# Antibody Fv design against an RNA polymerase alpha C-terminal domain protein

## The starting design and how it sat

The target was an RNA polymerase alpha subunit C-terminal domain-containing protein from Hyphomicrobiales, and the sequence used may be just one domain of it.

Target sequence: MAMRLRRRALDQLLQGRHAYKGGRTLAQRARNLTTIATAYSWDELLAERGIGQVTALEVERWLALNGLQLRQVGIGPFRHG

Starting Fv: VH: EVQLEQSGAELMKPGASVKISCKATGYKIKNSAPEWIKQRPGHSLEWIGEINLAKDSIYYNEKVKGKVTFTADASSNTAYMQLSSLTSEDSAVYYCARHGTLQAYWGQGTTLTVSS VL: DIELTQSPATLSVTPGDSVSLSCRASQSVEDYLHWYQQKSHESPRLLIKYAMLRASGIPSRFSGSGSGTDFTLSINSVETEDFGVYFCQQLSSRPQTFGGGTKLDIK

In silico complex, binder last:
């Protein structure tokens, strides 16, 4: 199921700290959104102006539905509890 | 490894204040948004709020207005929640927590007992 | 605040049974609904994100479904370590809220 990002998430990814990884132009960046989004960790997303918890959840969900995930930082081994 | 370690159990008298700590290991809290959750015995979880350290913003659930203060110390990598003017209604287990990539991390909980 | 109503309150089963736990929201939360397991004297453990995505390390016998206001957590072939309380959480709007829980007991 290929889901589109809502406008707020899209706009923030196109203007954020990793936007340049999608290309020089907005059109290039829009075509390479997954390259941009997978460069973020969860904490980096929340640090972007205009990205709150709900928008960060949307980005993570969108990546997961496309078989991708945010960049891993400080992952623990596993959970039993 | 990401872990959240909370301070130990507290036994307090009504009217006092208490400060519960949540020390993070495996990441730096200064760019994160730790959350706090309350659970009274036999009850569900109650979201208290969050402190977004990257944006210097705080959100408190309106149900705790005037009761709770969030702070953090980047040098010790520790978040804090202070509860003031304690009553028996504040007796609960308090958790700190945060999101991770397709994960959630929770502290072990801090039991607060307020009794005369 | 968005109210989450879980049912049943208690579900008594024998290991090997398959079960479904319900969570109903007072208004649409889309799929921003997570499921947690909490055993006695432990912190909650995340099972499912976004209604249907298993968290890291969660066994495949746990699955989630639903969207909008009606959600289901299914456990296929319950094991003895699965007994405990299950909570749903909505993250669609502030304040975030949790359901009252479903206790899964051994019959």
């Amino acid at each position: 199921m290929a889901m589109r990002l809502r406008r707020r998430a899209l706009d923030q990814l196109l203007q954020g700290r990793h936007a340049y990884k999608g290309g020089r132009t907005l059109a290039q960046r829009a075509r390479n959104l997954t390259t941009i989004a997978t460069a973020y960790s969860w904490d980096e997303l929340l640090a972007e102006r205009g990205i709150g918890q709900v928008t960060a959840l949307e980005v993570e969900r969108w990546l997961a539905l496309n078989g991708l995930q945010l960049r891993q930082v400080g992952i623990g081994p596993f959970r039993h509890g | 490894e990401v872990q959240l370690e909370q301070s130990g159990a507290e036994l307090m008298k009504p009217g006092a204040s208490v400060k519960i700590s949540c020390k993070a290991t495996g990441y730096k809290i200064k760019n994160s948004a730790p959350e706090w959750i309350k659970q009274r015995p036999g009850h569900s979880l109650e979201w208290i709020g969050e402190i977004n350290l990257a944006k210097d913003s705080i959100y408190y659930n309106e149900k705790v207005k005037g009761k709770v203060t969030f702070t953090a110390d980047a040098s010790s990598n520790t978040a804090y929640m202070q509860l003031s003017s304690l009553t028996s209604e504040d007796s609960a287990v308090y958790y700190c927590a945060r999101h991770g990539t397709l994960q959630a991390y929770w502290g072990q909980g801090t039991t607060l007992t307020v009794s005369s | 605040d968005i109210e989450l109503t879980q049912s049943p309150a208690t579900l008594s089963v024998t290991p090997g049974d398959s079960v479904s736990l319900s969570c109903r929201a007072s208004q649409s939360v889309e799929d921003y609904l997570h499921w947690y397991q909490q055993k006695s004297h432990e912190s909650p453990r995340l099972l499912i994100k976004y209604a249907m995505l298993r968290a890291s390390g969660i066994p495949s016998r746990f699955s989630g479904s639903g969207s909008g206001t009606d959600f289901t957590l299914s456990i296929n072939s319950v094991e003895t370590e699965d007994f405990g309380v299950y909570f749903c959480q909505q993250l669609s709007s502030r304040p975030q809220t949790f359901g009252g829980g479903t206790k899964l007991d051994i019959k």

All structures here were modelled, and each effect on binding was computed rather than measured. Numbering runs sequentially along each chain. Binder residues carry a VH or VL prefix, and all others belong to the target.

VL lay along the target helix spanning Q53 to L65. VL Y32 packed against L57 and E58, VL L91 against L57, and VL Y50 against L57, E60 and R61. VL K49, D31 and E30 formed salt bridges with E60, R61 and R6 respectively, while VL Q96 and VH E50 hydrogen bonded to Q53.

VH covered the helix from W42 to A47 and nearby loops. VH R98 paired with D43, VH H99 rested on W42, and VH K55 reached the backbone of L46, E48 and I51. VH T101 lay against Q69, L70 and Q72.

Each mutant was built on the parent sequence, meaning the best design up to that point, and compared with it.

## CDR-H1 and the VL side of the interface

The first mutant combined VH A33->E, VH Y105->D and VL D31->Y. Computed binding went down sharply, and the parent sequence was kept. No reliable pose emerged, so only the old contacts offered clues. VL D31 had formed a salt bridge with R61, which tyrosine cannot do, while VH A33 and VH Y105 had only grazed L46 and I75. Placing acids beside those hydrophobic residues may have been costly, but the three effects could not be separated.

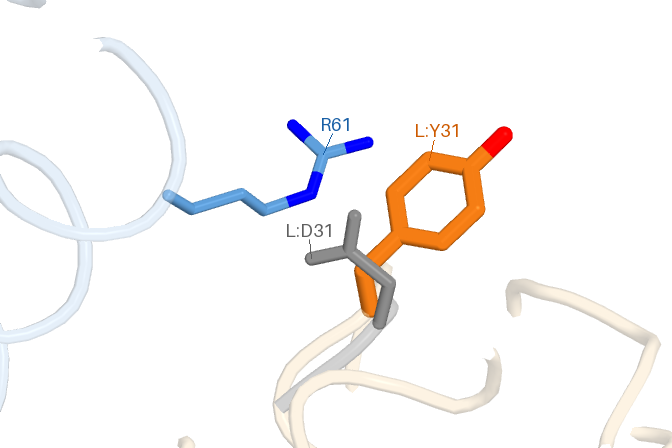
VL D31->Y beside target R61, with the old side chain in gray, the new one in orange and target residues in blue. Dashes in these pictures mark polar contacts in a single prediction; some don't hold up in repeat predictions, and the text doesn't count them.

VH A33->Y with VL L53->M was predicted to be harmless, leaving binding about level. The tyrosine packed against L46, G52 and Q53 and hydrogen bonded to the Q53 backbone, and the methionine settled onto A64. The pose also shifted: VH L102 gained contact with Q69 and VL S56 with Q72, but VH A54 left A47 and VH K55 lost its bonds to L46 and E48. Gains and losses apparently cancelled, and neither mutation was adopted from this mutant.

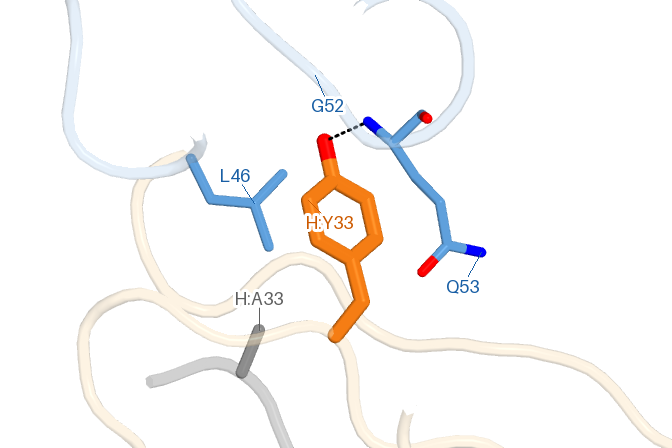
VH A33->Y with target L46, G52 and Q53.

Next came VH S32->G, VL L53->M and VL S93->K. Computed binding went up, and this became the parent sequence. In CDR-L2, leucine had only brushed A64, whereas the longer, more flexible methionine packed against both A64 and L65. VH G32 stayed at the fringe of D43, and VL position 93 had no consistent contact before or after. Better coverage of the hydrophobic end of the helix was a plausible cause, although the methionine was never tested alone.

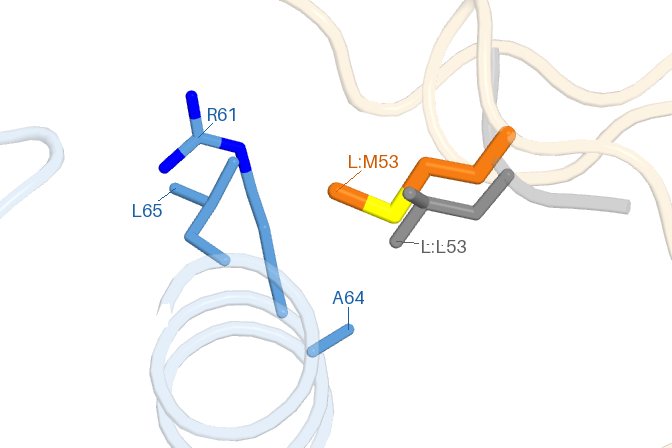
VL L53->M with target R61, A64 and L65.

The pair VL D31->S and VL R94->S was predicted to be helpful, and both were carried forward. Serine at VL 31 replaced the salt bridge to R61 with a hydrogen bond and still packed against that residue. At VL 94, a marginal contact with Q53 disappeared. The contacts did not explain the gain, but they suggested that R61 did not require an acidic partner here.

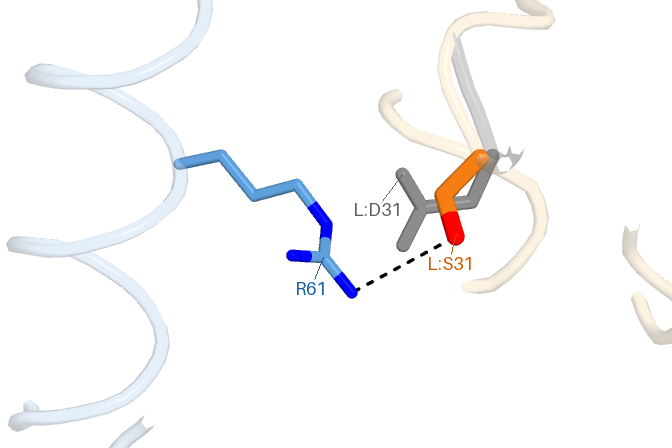
VL D31->S next to target R61.

## CDR-H2, CDR-H3 and the neighboring VL loops

With VH K28->L, VH A54->P and VH L102->R, computed binding rose, and all three joined the parent sequence. Proline packed against A47 as alanine had. VH position 28 remained without a lasting contact, VH R102 only skimmed Q69, and VL S31 lost its hydrogen bond to R61. Proline restricts the backbone and may have steadied CDR-H2, but no new contact accounted for the result.

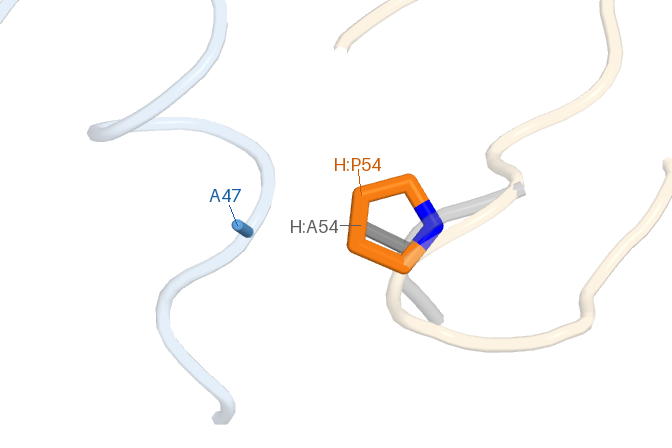
VH A54->P against target A47.

VH T101->A together with VL Y50->W was predicted to be very harmful and was not kept. The model could not place this mutant with confidence. In the parent sequence, VL Y50 packed against L57, E60 and R61 and hydrogen bonded to E60 and the L57 backbone. Tryptophan is bulkier and lacks the hydroxyl, so it may have fitted this site poorly. Alanine also shortened the VH side chain that had rested on Q69.

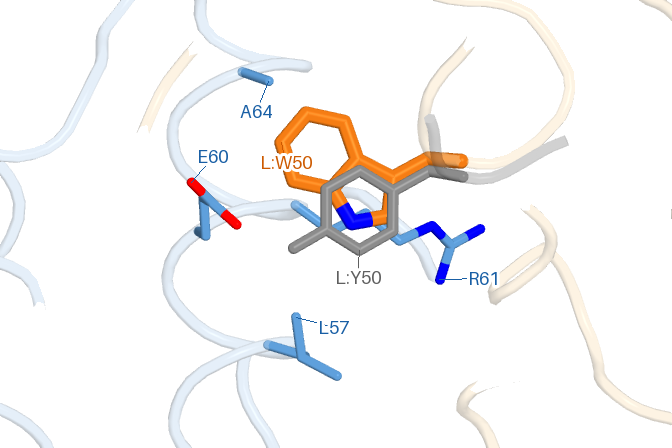
VL Y50->W among target L57, E60, R61 and A64.

Another mutant carried VH K55->E, VH G100->R and VL S92->Y. Computed binding fell steeply, with no dependable pose, and the mutant was dropped. VH K55 had lain across A47 and R49 while bonding to the backbone of L46, E48 and I51. A lysine amine suits the carbonyl oxygens exposed where a helix ends, whereas glutamate would be expected to repel them. The other mutations put large side chains where small residues had just reached E60 and V54, so crowding was also possible.

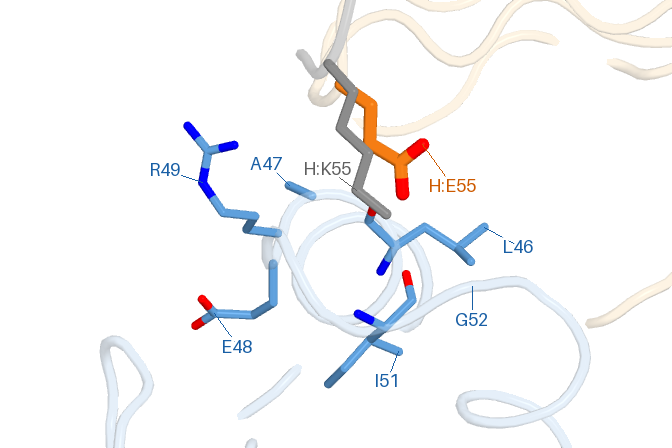
VH K55->E, overlaid on the parent pose, with target L46, A47, E48, R49, I51 and G52.

## CDR-L3 and CDR-H1 around Q53

For VH P34->M, VH A104->S and VL Q96->R, the prediction was strongly harmful, so the parent sequence stood. No convincing complex was obtained. Neither VH residue had held a steady target contact, though replacing the proline could have altered CDR-H1. VL Q96 by then only brushed Q53, and a long, charged arginine may have been hard to accommodate near the junction of the two chains.

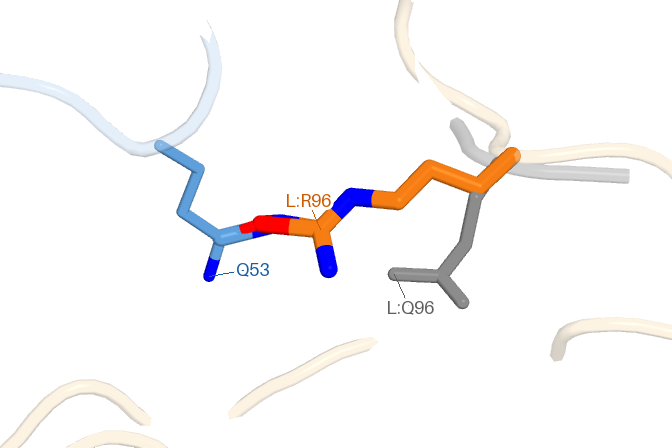
VL Q96->R near target Q53.

Combining VH A33->Y, VL P95->L and VL Q96->R sent computed binding far down, and the set was discarded. The pose was again uncertain. VH A33 and VL P95 had made no regular contact with the target, but a proline at this point often shapes CDR-L3. Its loss could have compounded any strain from the two enlarged side chains.

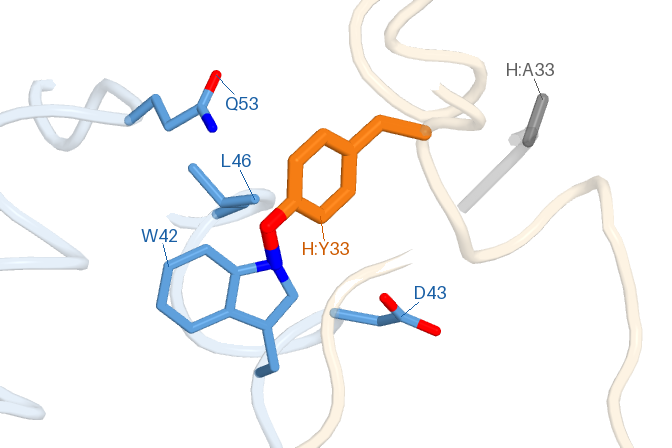
VH A33->Y with target W42, D43, L46 and Q53.

A related mutant had VH A33->Y, VL S94->R and VL Q96->R. It too was predicted to be very harmful, lacked a trustworthy pose and was set aside. VL S94 had no steady contact to lose, and arginine there restored the starting residue. Since VL P95 was intact, the loss of that proline could not be the common cause of these drops.

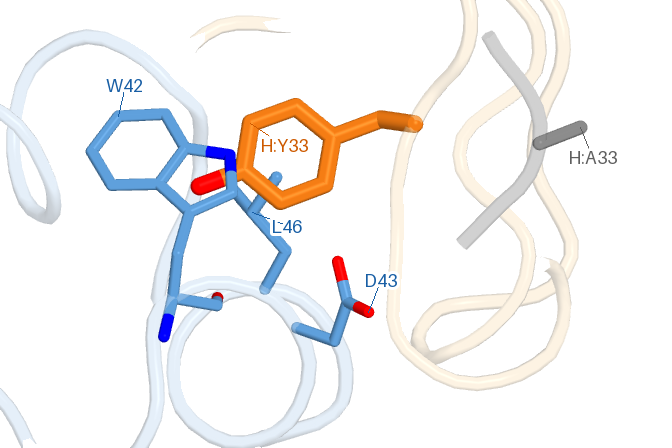
VH A33->Y, superimposed on the parent pose, with target W42, D43 and L46.

VL L91->V was then paired with VL Q96->R. Computed binding dropped a long way, no firm pose was found, and neither was retained. Valine is shorter than leucine and may not have reached L57, on which VL L91 had packed. Every mutant containing VL R96 had fared badly, which made it a likely liability, although it always came with other mutations.

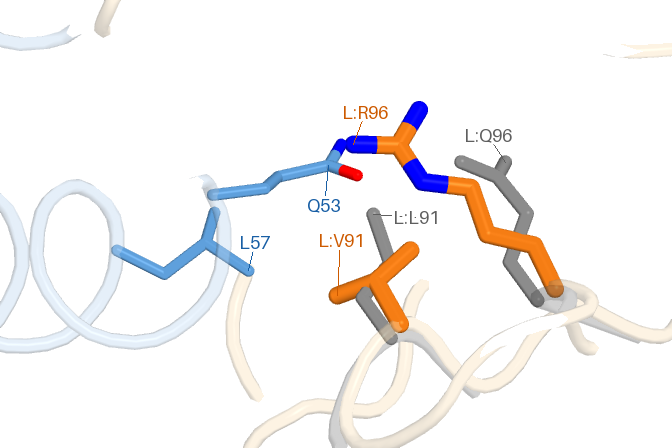
VL L91->V and VL Q96->R, placed on the parent pose, with target Q53 and L57.

## The VH loops and the VL contacts with L57 and R6

The trio VH N52->Y, VH R98->P and VL Y32->L was predicted to be highly harmful and was not adopted. Its placement was unresolved, and each mutation had replaced a contacting residue. VH N52 had hydrogen bonded to the L46 backbone, VH R98 had paired with D43, and VL Y32 had spread across L57, E58 and R61. Proline cannot form that salt bridge, and leucine offers less surface than an aromatic ring, so any of them might have contributed.

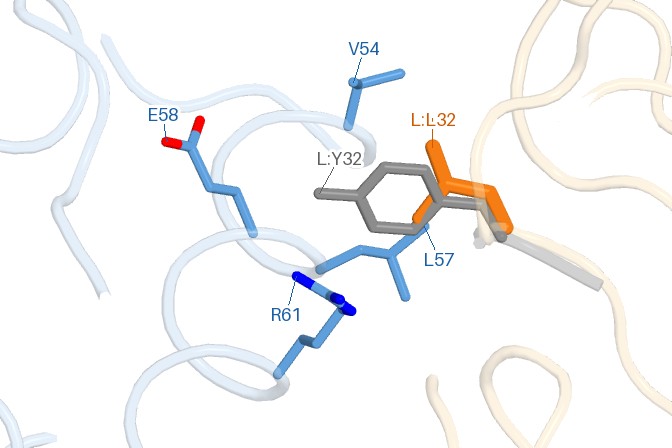
VL Y32->L, overlaid on the parent pose, with target V54, L57, E58 and R61.

When VH A33->Y was combined with VL L91->V, computed binding went down heavily, and the parent sequence was unchanged. There was no credible pose, even with VL Q96 in place. VH Y33 had been tolerated earlier, in a different background and with a shifted pose. Thinner packing on L57 was therefore a reasonable suspect, though the tyrosine may also have suited this parent less well.

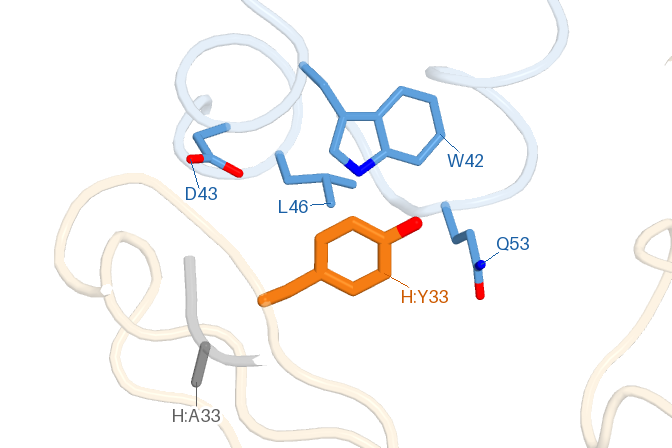
VH A33->Y, placed on the parent pose, with target W42, D43, L46 and Q53.

VH G26->L, VH Y27->H and VH P54->L together were predicted to be very harmful and were not carried forward. VH Y27 had packed against V73, but histidine only grazed G74, and the faint contact of VH position 26 moved from G74 and I75 to R79. VH L54 reached D43 as well as A47, VH E35 gained a hydrogen bond to Q53, and VL S31 traded packing on R61 for a hydrogen bond. Meanwhile VH K55 lost its bond to E48, and VH H99 no longer packed on E60. The new contacts seemingly did not make up for those disturbed.

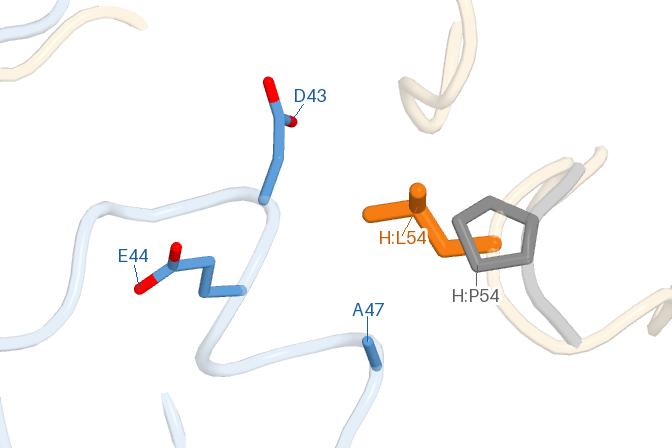
VH P54->L with target D43, E44 and A47.

Computed binding went down greatly with VH Y27->F, VH K55->P and VL E30->L, so these were left out. No pose could be assigned with confidence. Phenylalanine kept a ring that could cover V73, but proline had no amine for the backbone around L46 to I51, and leucine could not pair with R6. Losing those polar contacts seemed the likelier cause.

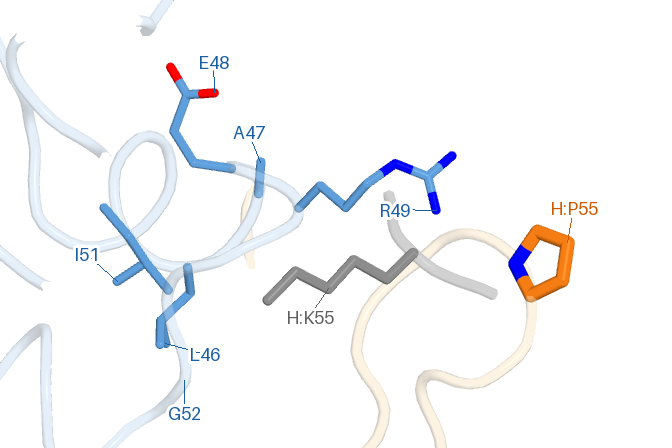
VH K55->P, superimposed on the parent pose, with target L46, A47, E48, R49, I51 and G52.

A mutant bearing VH R98->Y, VH T101->A and VL Q96->M was predicted to be severely harmful and was also rejected. It gave no reliable pose. Tyrosine removed the positive charge facing D43, alanine trimmed the side chain on Q69, and methionine replaced a polar group near Q53. Both replacements of VH R98 had accompanied large drops, consistent with a valuable salt bridge, but neither was isolated.

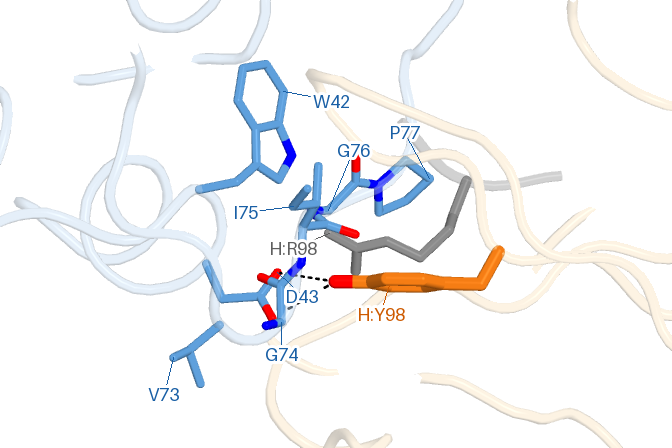
VH R98->Y with target W42, D43, V73, G74, I75, G76 and P77.

## The resulting complex

The best design carried VH K28->L, S32->G, A54->P and L102->R, along with VL D31->S, L53->M, S93->K and R94->S. Its computed binding was far above that of the starting design, and its interface was modelled with moderate confidence.

Final Fv: VH: EVQLEQSGAELMKPGASVKISCKATGYLIKNGAPEWIKQRPGHSLEWIGEINLPKDSIYYNEKVKGKVTFTADASSNTAYMQLSSLTSEDSAVYYCARHGTRQAYWGQGTTLTVSS VL: DIELTQSPATLSVTPGDSVSLSCRASQSVESYLHWYQQKSHESPRLLIKYAMMRASGIPSRFSGSGSGTDFTLSINSVETEDFGVYFCQQLSKSPQTFGGGTKLDIK

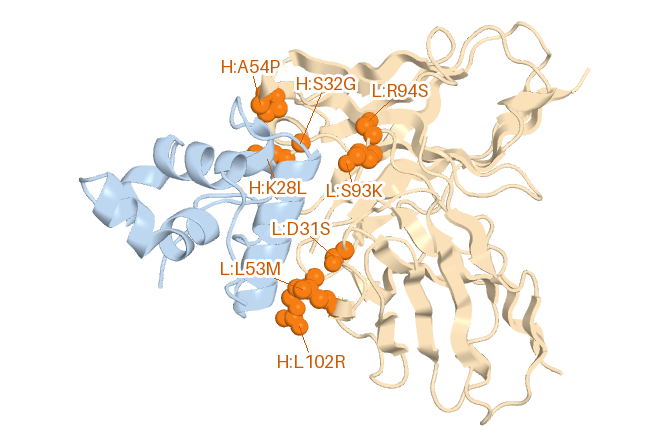
The whole final complex, with the target in pale blue, the binder in pale orange and side chains that differ from the start as orange spheres.

## What this target wants from a binder

Along the Q53 to L65 helix, the predictions favored tyrosines at VL 32 and VL 50 and leucine at VL 91, all covering L57. They also favored a small polar residue at VL 31 beside R61 and a flexible hydrophobic one at VL 53 over A64 and L65.

Elsewhere, the favored design kept VH K55 and VH N52 against the backbone at and just beyond L46, a compact VH P54 on A47, VH H99 on W42 and E60, VH T101 on Q69 and VH Y27 on V73. Opposite charges met at VH R98 with D43, VL K49 with E60 and VL E30 with R6.

The predictions argued against replacing VH K55 or VH R98, changing the side chains that cover L57, and placing arginine at VL 96. Extra bulk at VH 33 brought no predicted gain. Because mutations always came in groups, these preferences were inferred from combinations and were not established for any single residue.